The target was NAD(P)H-hydrate dehydratase from Paenibacillus.

Target sequence: IEDLRAAAEVAKGHKVSGKVTAIVVPGSGRVKLQAEREGLAAGKTALAIGPGMGRFAGDAAWLRAIWTGAPCPLVVDADALNMIADAGGLGAWPQRDGAAILTPHPGEMARLTGLTAREVQRDRIGLARRYAVQHGVTLVLKGARTVTATPAGDVYVNPSGNPGMATGGAGDALAGLIAGLLAQDFDAGLAAALGVYLHGLAGDRAAASRPSPGSMIAGDIINCL

Starting minibinder: RNFSKEALEKIEKIERLLDQIIKREPRAEVLREAFEENVKLPEKEEDLLKFLDMNIEILEIILLYLLQKEEEKKKKKKNNN

Backbone model:
Amino acid sequence: IEDLRAAAEVAKGHKVSGKVTAIVVPGSGRVKLQAEREGLAAGKTALAIGPGMGRFAGDAAWLRAIWTGAPCPLVVDADALNMIADAGGLGAWPQRDGAAILTPHPGEMARLTGLTAREVQRDRIGLARRYAVQHGVTLVLKGARTVTATPAGDVYVNPSGNPGMATGGAGDALAGLIAGLLAQDFDAGLAAALGVYLHGLAGDRAAASRPSPGSMIAGDIINCL
Amino acid sequence: RNFSKEALEKIEKIERLLDQIIKREPRAEVLREAFEENVKLPEKEEDLLKFLDMNIEILEIILLYLLQKEEEKKKKKKNNN
């Protein structure tokens, strides 16, 4: 649990040390975690890409190269999801040998699929499942009840969380938490579903200590992990 | 294009990281190709240095992953003997 809190702190941009081998949120100014105590063989490595990166010329081709050439597990969020959408979606990209977890909110999902936000919300479970199976990825469709779908067709509907979690940086913390679980050798489906659950539970604990859920910040969520 | 000394040092580091990665994972050649052919480097020095640093971080993580896999392989072979 302490390693998971450290992973979330790194994703949010805080420097920490611990047993989480490596989580990188490139371009955000955030720092990577490295295994300082147990050497090179402690834990596994995962890459979280997208949060805080912004957009640039050639970014879709650059991301496709990472998608194709990086053998490590990936968590793809934020602007990286928009890069995929601008490239026309995953249909033309090779399926990866390594795990891939995509974490869109409904607007990002709409861009990824060419659907309207309303169409995305109409059948979130069905859409997430079809997308995950079709592309061989784990899909985390964020919302009031976040849906996690695996390439095998399993679906998890998350019971934890509250509206106050719609703060700046909360999504970044989630991406880092999922990457941390991947770095601890959890399979992608479990890392995603458990990460979403723990993130929501931490958010519920943070909200309970506040005058209203709307006063919560991402740092509060991390503190309650 | 003329790069500052600082930018050149980062570019050289990227090339060395790519060499080490591609040696271990030939599919990663696409990363070198993307840098050479597809990405327009930022014009402003501040943005260029940030972009190069971002890529160094990514490549360092990829290499770390590959080194960890090699170490696990060595442990398995040693335990099987």
């Amino acid at each position: 649990i302490e390693d998971l809190r450290a992973a979330a702190e790194v994703a949010k941009g805080h420097k920490v040390s611990g047993k989480v081998t490596a989580i990188v949120v490139p371009g955000s100014g955030r720092v990577k975690l490295q295994a300082e105590r147990e050497g090179l063989a402690a834990g596994k490595t995962a890459l979280a890409i997208g949060p805080g990166m912004g957009r640039f010329a050639g970014d879709a081709a650059w991301l496709r190269a990472i998608w194709t050439g990086a053998p490590c597990p990936l968590v793809v969020d934020a602007d990286a999801l928009n890069m995929i959408a601008d490239a026309g979606g995953l249909g033309a990209w090779p399926q990866r040998d390594g795990a891939a977890i995509l974490t869109p909110h409904p607007g990002e999902m709409a861009r990824l699929t060419g659907l309207t936000a309303r169409e995305v919300q109409r059948d979130r479970i069905g859409l997430a499942r079809r997308y995950a199976v079709q592309h061989g990825v784990t899909l985390v469709l964020k919302g009031a009840r976040t849906v996690t779908a695996t390439p095998a067709g399993d679906v998890y509907v998350n019971p934890s969380g509250n509206p106050g979690m719609a703060t700046g940086g909360a999504g970044d913390a989630l991406a880092g938490l999922i990457a941390g679980l991947l770095a601890q050798d959890f399979d992608a489906g479990l890392a995603a579903a458990l990460g979403v659950y723990l993130h929501g539970l931490a958010g519920d604990r943070a909200a309970a200590s506040r005058p209203s859920p709307g006063s919560m910040i991402a740092g509060d969520i991390i503190n309650c992990l | 294009r003329n790069f500052s000394k600082e930018a050149l040092e980062k570019i050289e580091k990227i090339e060395r990281l790519l060499d080490q990665i591609i040696k271990r994972e030939p599919r990663a050649e696409v990363l070198r190709e993307a840098f050479e052919e597809n990405v327009k480097l930022p014009e402003k020095e501040e943005d260029l240095l940030k972009f190069l640093d971002m890529n160094i971080e990514i490549l360092e993580i990829i290499l770390l992953y590959l080194l960890q896999k090699e170490e696990e392989k060595k442990k398995k072979k040693k335990n099987n003997n």

All structures and changes in binding described here were predicted by computation, and none was confirmed by measurement.

The first variant changed the binder's third helix: M to F at position 54, N to W at position 55 and I to N at position 61. The model estimated that these mutations greatly diminished binding relative to the starting design, which remained the baseline. F54 stayed against the target's W62 but lost M53, and W55 replaced a hydrogen bond to W62 with nonpolar contact. Polar N61 left the target's A22, V24 and L47 for T21 and I23. Losing a hydrogen bond and a hydrophobic anchor could both have been costly.

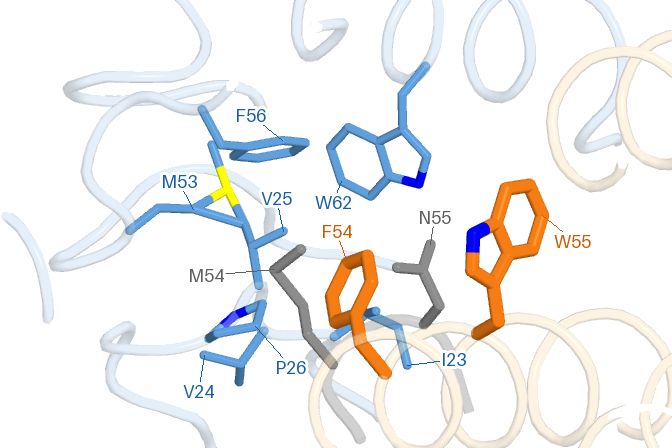
M to F at position 54 and N to W at position 55 near the target's M53 and W62, with old side chains gray, new ones orange and target residues blue. These views use one predicted model apiece and draw its polar contacts as dashes; some don't hold up in repeat predictions, and the text doesn't count them.

The next variant combined I to L at position 61, I to W at position 62 and Q to H at position 68. In brief, predicted binding was far worse, and no reliable complex emerged. In the baseline, I62 lay against the target's small A70, while Q68 hydrogen-bonded to T45 and nearby backbone. A bulky indole or a less flexible imidazole may have fitted poorly, but the cause could not be isolated.

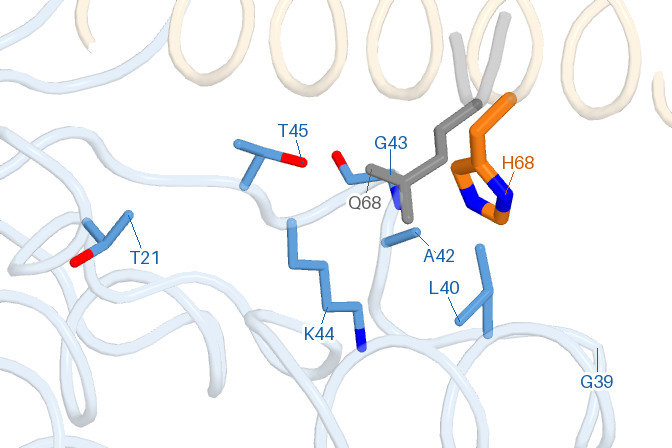
Q to H at position 68, beside the target's L40, K44 and T45.

For L to K at position 41 with P to F at position 42, predicted binding improved relative to the baseline. Neither original residue had touched the target consistently. K41 now rested against the target's A57 and F42 against F56, while the binder's F51 and N55 gained packing against W62. Extending the aromatic cluster plausibly outweighed the contacts lost by the binder's E25, N38 and V39. Both mutations entered the baseline.

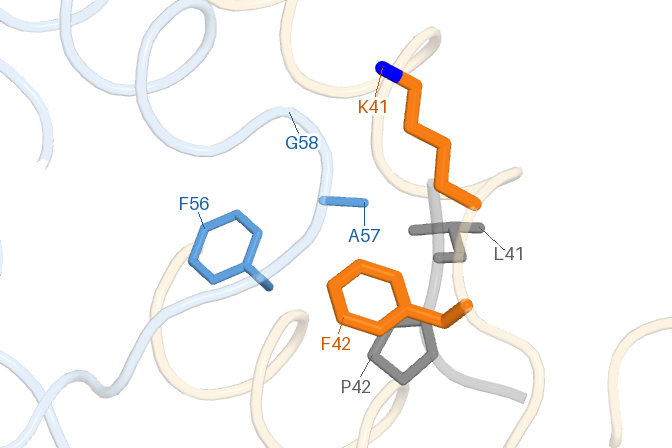
L to K at position 41 and P to F at position 42, with the target's F56, A57 and G58.

The model estimated that M to R at position 54 with Y to L at position 65 sharply diminished binding. It could not place this variant with confidence. M54 had occupied a hydrophobic patch formed by the target's V25, P26, M53, F56 and W62, an unlikely home for a charge. Y65 had spanned the target's T45 and P71 to P73, a surface that leucine would probably cover less fully.

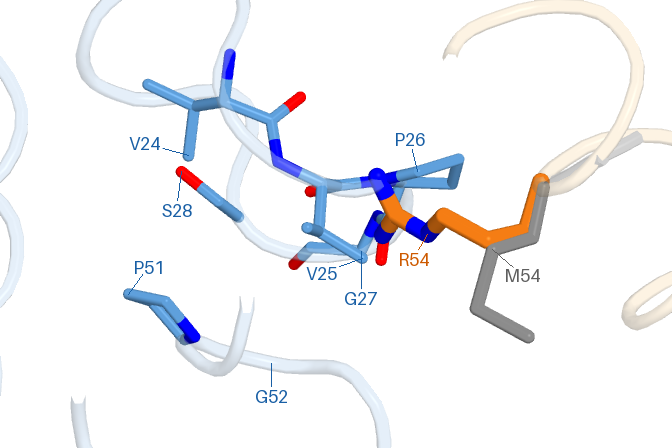
M to R at position 54 near the target's V25 and P26, with the variant superimposed on the earlier design's pose.

Another variant joined L to I at position 31, N to T at position 38 and E to R at position 72. Its predicted binding was, in a word, better. I31 kept the target's A65 and I66 and added G69, while position 38 shifted from G58 to F56. R72 gave up a salt bridge to the target's K44, but lay along A41 and K44 and hydrogen-bonded to the G43 backbone. The binder's E25 and K75 also gained contacts. Broader packing may have offset the neighboring positive charges, and all three mutations were carried forward.

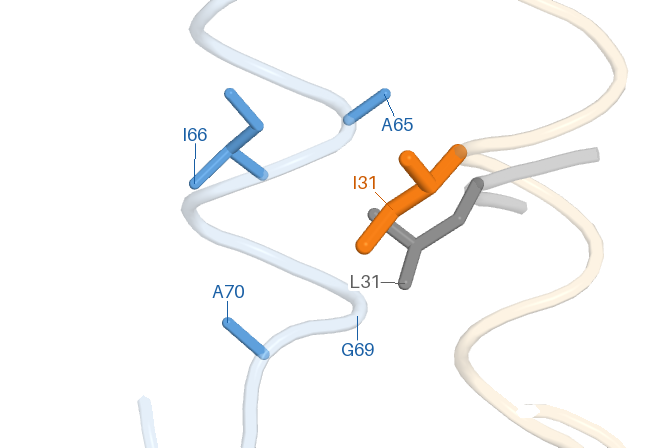
L to I at position 31, beside the target's A65, I66 and G69.

With Y to I at position 65 and L to A at position 66, predicted binding weakened relative to the baseline. I65 retained the target's T45 and C72 but lost P71 and P73, and A66 no longer reached P71. Aromatic rings pack well against proline, so uncovering these prolines was a likely cost. The variant was set aside.

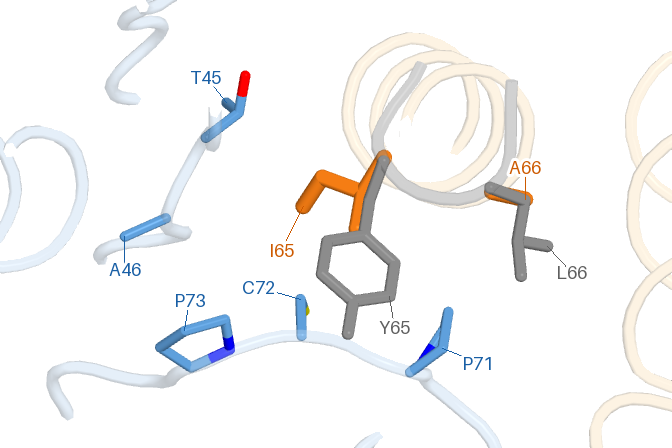
Y to I at position 65 and L to A at position 66, with the target's P71, C72 and P73.

The model estimated that E to D at position 57 with Q to R at position 68 left binding essentially unchanged, so the baseline stood. D57 only grazed the target's V24. R68 preserved the contact with the target's L40 and the hydrogen bond to T45, and bonded to the backbone of K44 instead of G43. A long, flexible hydrogen-bond donor apparently could stand in for glutamine.

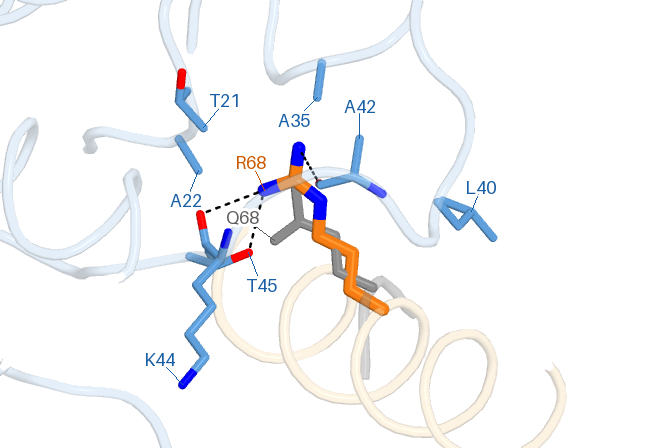
Q to R at position 68, among the target's L40, K44 and T45.

The predicted effect of R to M at position 27 with E to K at position 60 was, in a word, neutral. The binder lost its salt bridges to the target's D97 and K32, respectively, while M27 gained contact with T68. Exposed ion pairs compete with water, which may explain why these seemed expendable. Neither mutation was kept.

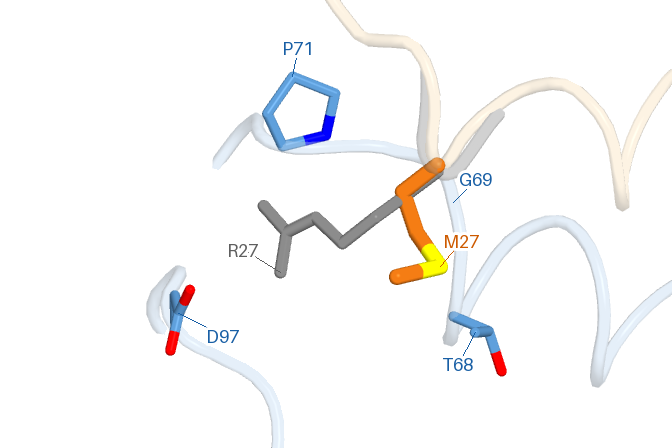
R to M at position 27, near the target's T68 and D97.

For R to Q at position 27, F to M at position 51 and L to F at position 64, predicted binding fell below the baseline. Q27 lost the target's D97 and merely brushed T68 and G69, and M51 kept F56 but lost W62. F64 made fuller contact with the target's T21, L40 and T45, although the binder's Q68 lost its packing against K44. Since the D97 bridge had already seemed dispensable, a thinner aromatic cluster or crowding near Q68 was the likelier cause.

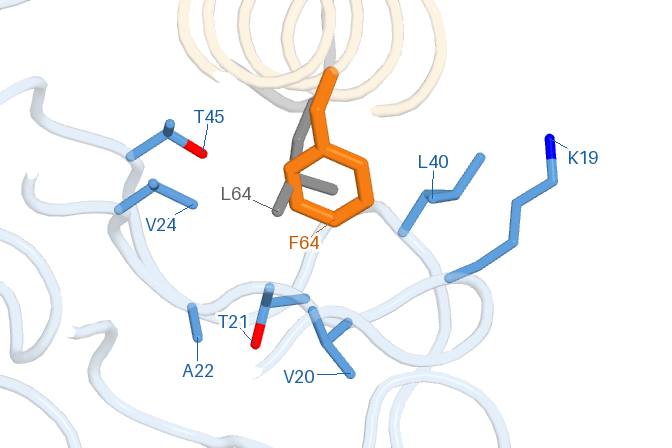
L to F at position 64, beside the target's T21, L40 and T45.

The model estimated that R to Q at position 27, I to K at position 31 and K to E at position 50 together greatly diminished binding. No dependable arrangement of the complex was found. K50 had made no lasting contact, whereas I31 had covered the target's A65, I66 and G69. Placing a charge on that nonpolar surface was the most plausible liability.

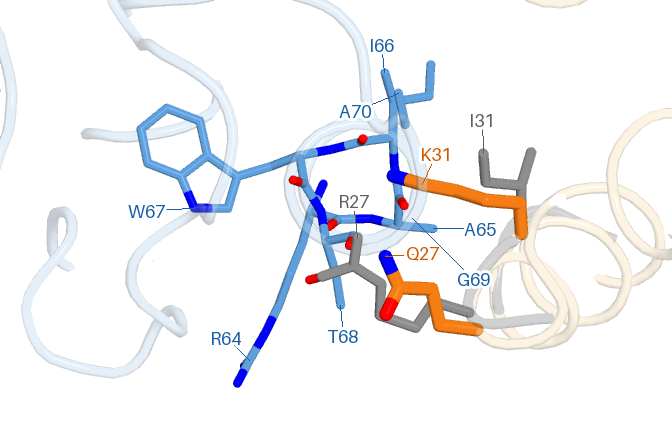
I to K at position 31 and R to Q at position 27 near the target's A65 to A70, with the variant superimposed on the earlier design's pose.

The following variant carried V to A at position 30, E to Q at position 57 and I to V at position 58. Its predicted effect was best summed up as neutral. A30 lost the target's T68 and scarcely reached A65, V58 kept L47 but lost W62, and Q57 gained V31. Modest trimming seemed tolerable, perhaps offset by the new contact, and the baseline was retained.

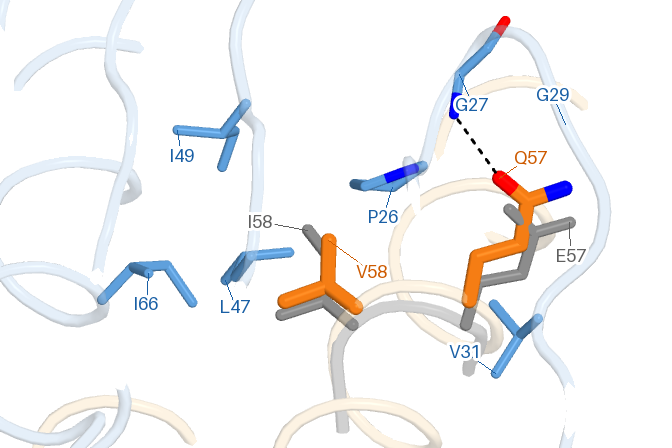
I to V at position 58 and E to Q at position 57, with the target's V31 and L47.

With N to W at position 55 and R to E at position 72, predicted binding weakened greatly relative to the baseline. W55 touched the target's W62 and I66 but again lacked the hydrogen bond to W62. E72 restored the salt bridge to the target's K44 while losing A41 and G43. Glutamate had been present in earlier baselines, whereas both W55 variants fared badly, so suspicion fell more on tryptophan.

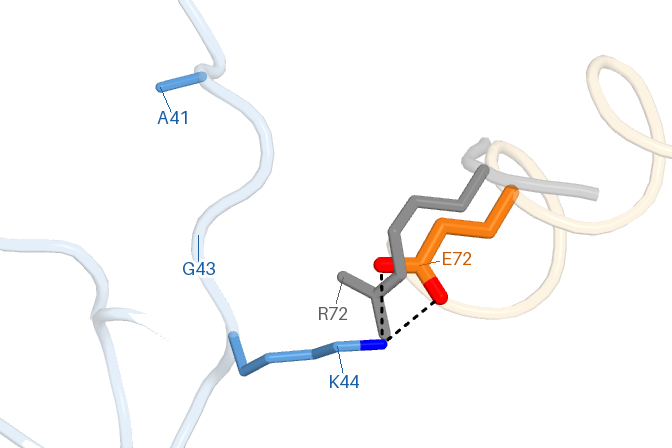
R to E at position 72, beside the target's A41, G43 and K44.

The model estimated that N to L at position 55 with R to Y at position 72 diminished binding. L55 touched the target's W62 but could not hydrogen-bond to it. Y72 lay against the target's A41 and A42, and both it and the binder's Q68 lacked the former bonds to G43. Every replacement of N55 had thus accompanied a predicted loss, suggesting that its small polar amide mattered.

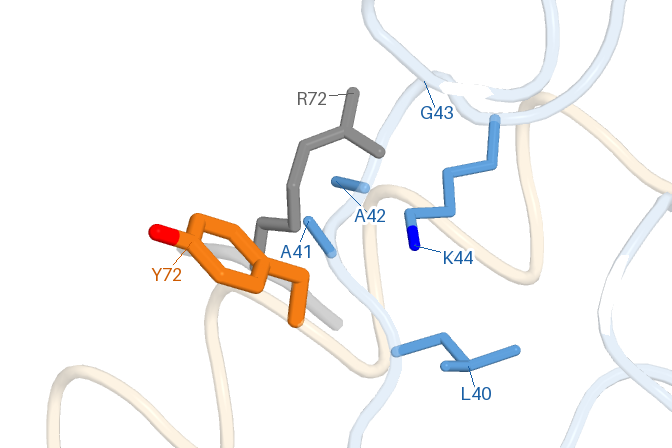
R to Y at position 72, near the target's A41, A42 and G43.

Taken together, E to D at position 60, Y to F at position 65 and E to L at position 71 were predicted to be neutral, and none was adopted. D60 lost the salt bridge to the target's K32, and L71 kept L40 and A41. F65 preserved tyrosine's contacts with the target's T45 and P71 to P73. Set beside the leucine and isoleucine variants, this suggested that the ring mattered more than the hydroxyl.

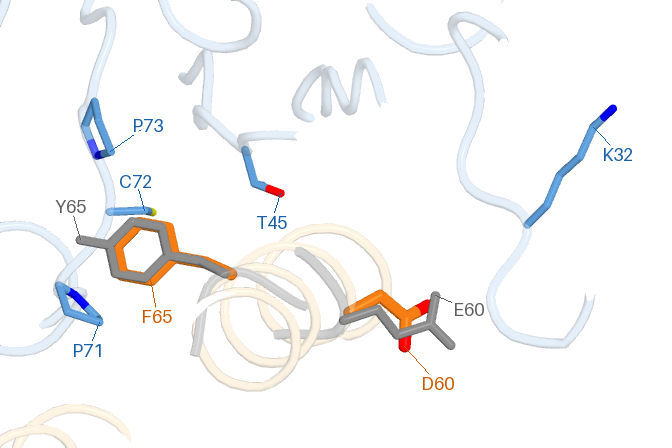
Y to F at position 65 and E to D at position 60, with the target's K32, T45 and P71 to P73.

For V to F at position 30, I to L at position 31 and R to K at position 72, predicted binding weakened relative to the baseline. F30 touched the same target residues as valine, A65 and T68. L31 lost the target's G69, and K72 lost A41 while still bonding to G43. These small differences did not clearly explain the decline.

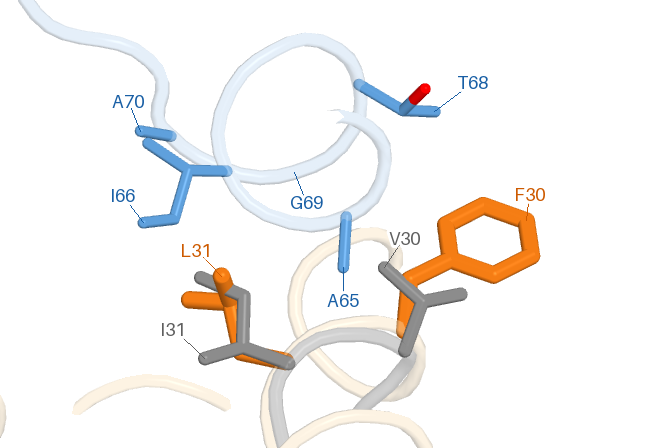
I to L at position 31 and V to F at position 30, against the target's A65, I66 and T68.

The model estimated that K to T at position 50, E to L at position 71 and R to S at position 72 did not appreciably change binding, so the baseline stood. T50 skimmed the target's G27, L71 kept only L40, and S72 had no persistent partner. The contacts of R72 therefore appeared dispensable, perhaps because its repulsion with the target's K44 vanished along with them.

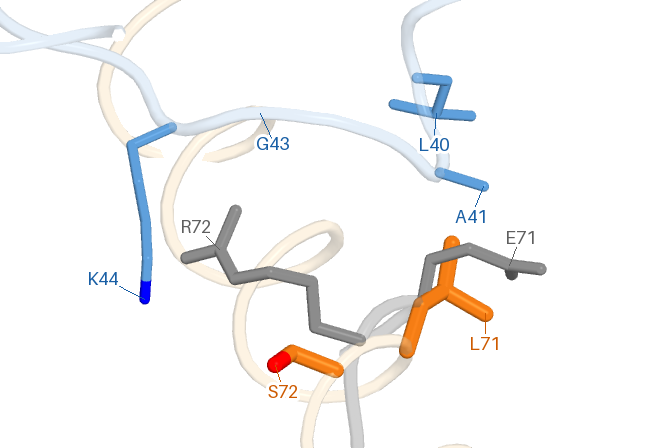
E to L at position 71 and R to S at position 72, near the target's L40, A41 and K44.

With I to Y at position 31 and T to F at position 38, predicted binding was, in short, far worse. Y31 retained only the target's I66, and F38 left F56 for G58, A61 and W62. The binder's K41, M54 and N55 lost packing against A57, F56 and W62, respectively. The larger rings may have pushed the binder's second helix out of place and disturbed its neighbors.

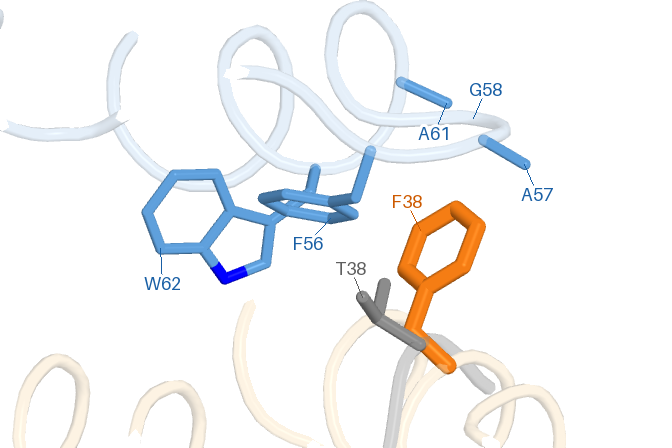
T to F at position 38, among the target's F56, A61 and W62.

For I to L at position 31 with E to K at position 57, predicted binding was about unchanged relative to the baseline. L31 held the target's A65 and I66 without G69, and K57 made only glancing contact with V25. Either aliphatic isomer thus seemed acceptable at position 31, making F30 or K72 the likelier cause of the earlier decline. Neither new mutation was kept.

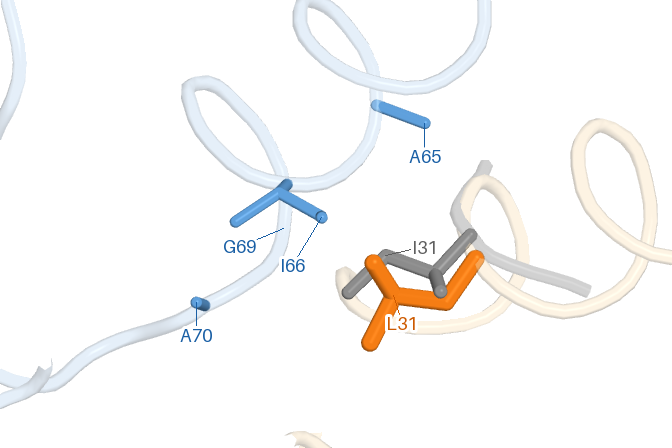
I to L at position 31, beside the target's A65, I66 and G69.

The best design overall carried L to I at position 31, N to T at position 38, L to K at position 41, P to F at position 42 and E to R at position 72. It was predicted to bind far better than the starting design, with a confidently modelled interface.

Final sequence: RNFSKEALEKIEKIERLLDQIIKREPRAEVIREAFEETVKKFEKEEDLLKFLDMNIEILEIILLYLLQKEERKKKKKKNNN

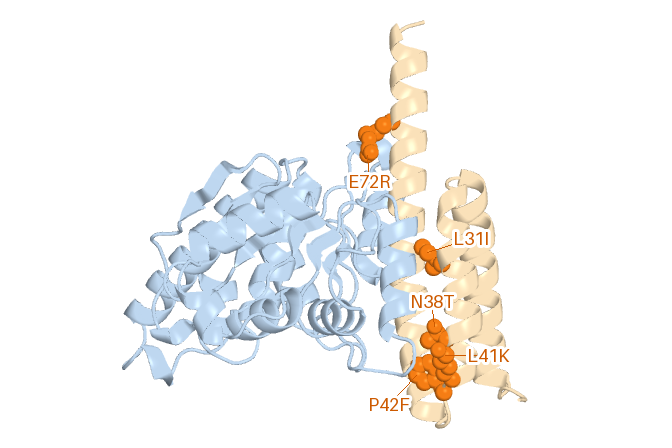
The whole final complex, with the target pale blue, the binder pale orange and side chains that differ from the start shown as orange spheres.

The predictions favored a largely hydrophobic interface with a few well-placed hydrogen bonds, although grouped mutations left individual contributions uncertain. Around the target's F56 and W62, they favored aromatic rings at binder positions 42 and 51, flexible methionine at 54 and asparagine at 55 to bond with W62. Compact T38 and long K41 completed that edge. Branched aliphatic residues suited binder position 31 against the target's A65 and I66, positions 58 and 61 against L47, and position 62 against A70. The target's P71 to P73 segment favored an aromatic ring at binder position 65 with leucine beside it at 66, while T45 suited glutamine or arginine at 68.

The predictions argued against charged or polar residues on the hydrophobic patches under binder positions 31, 54 and 61, large rings at 30, 31, 38, 55 and 62, and losing the ring at 65. They showed little need for salt bridges to the target's K32, K44 or D97, and allowed the most freedom at binder positions 57, 60 and 71.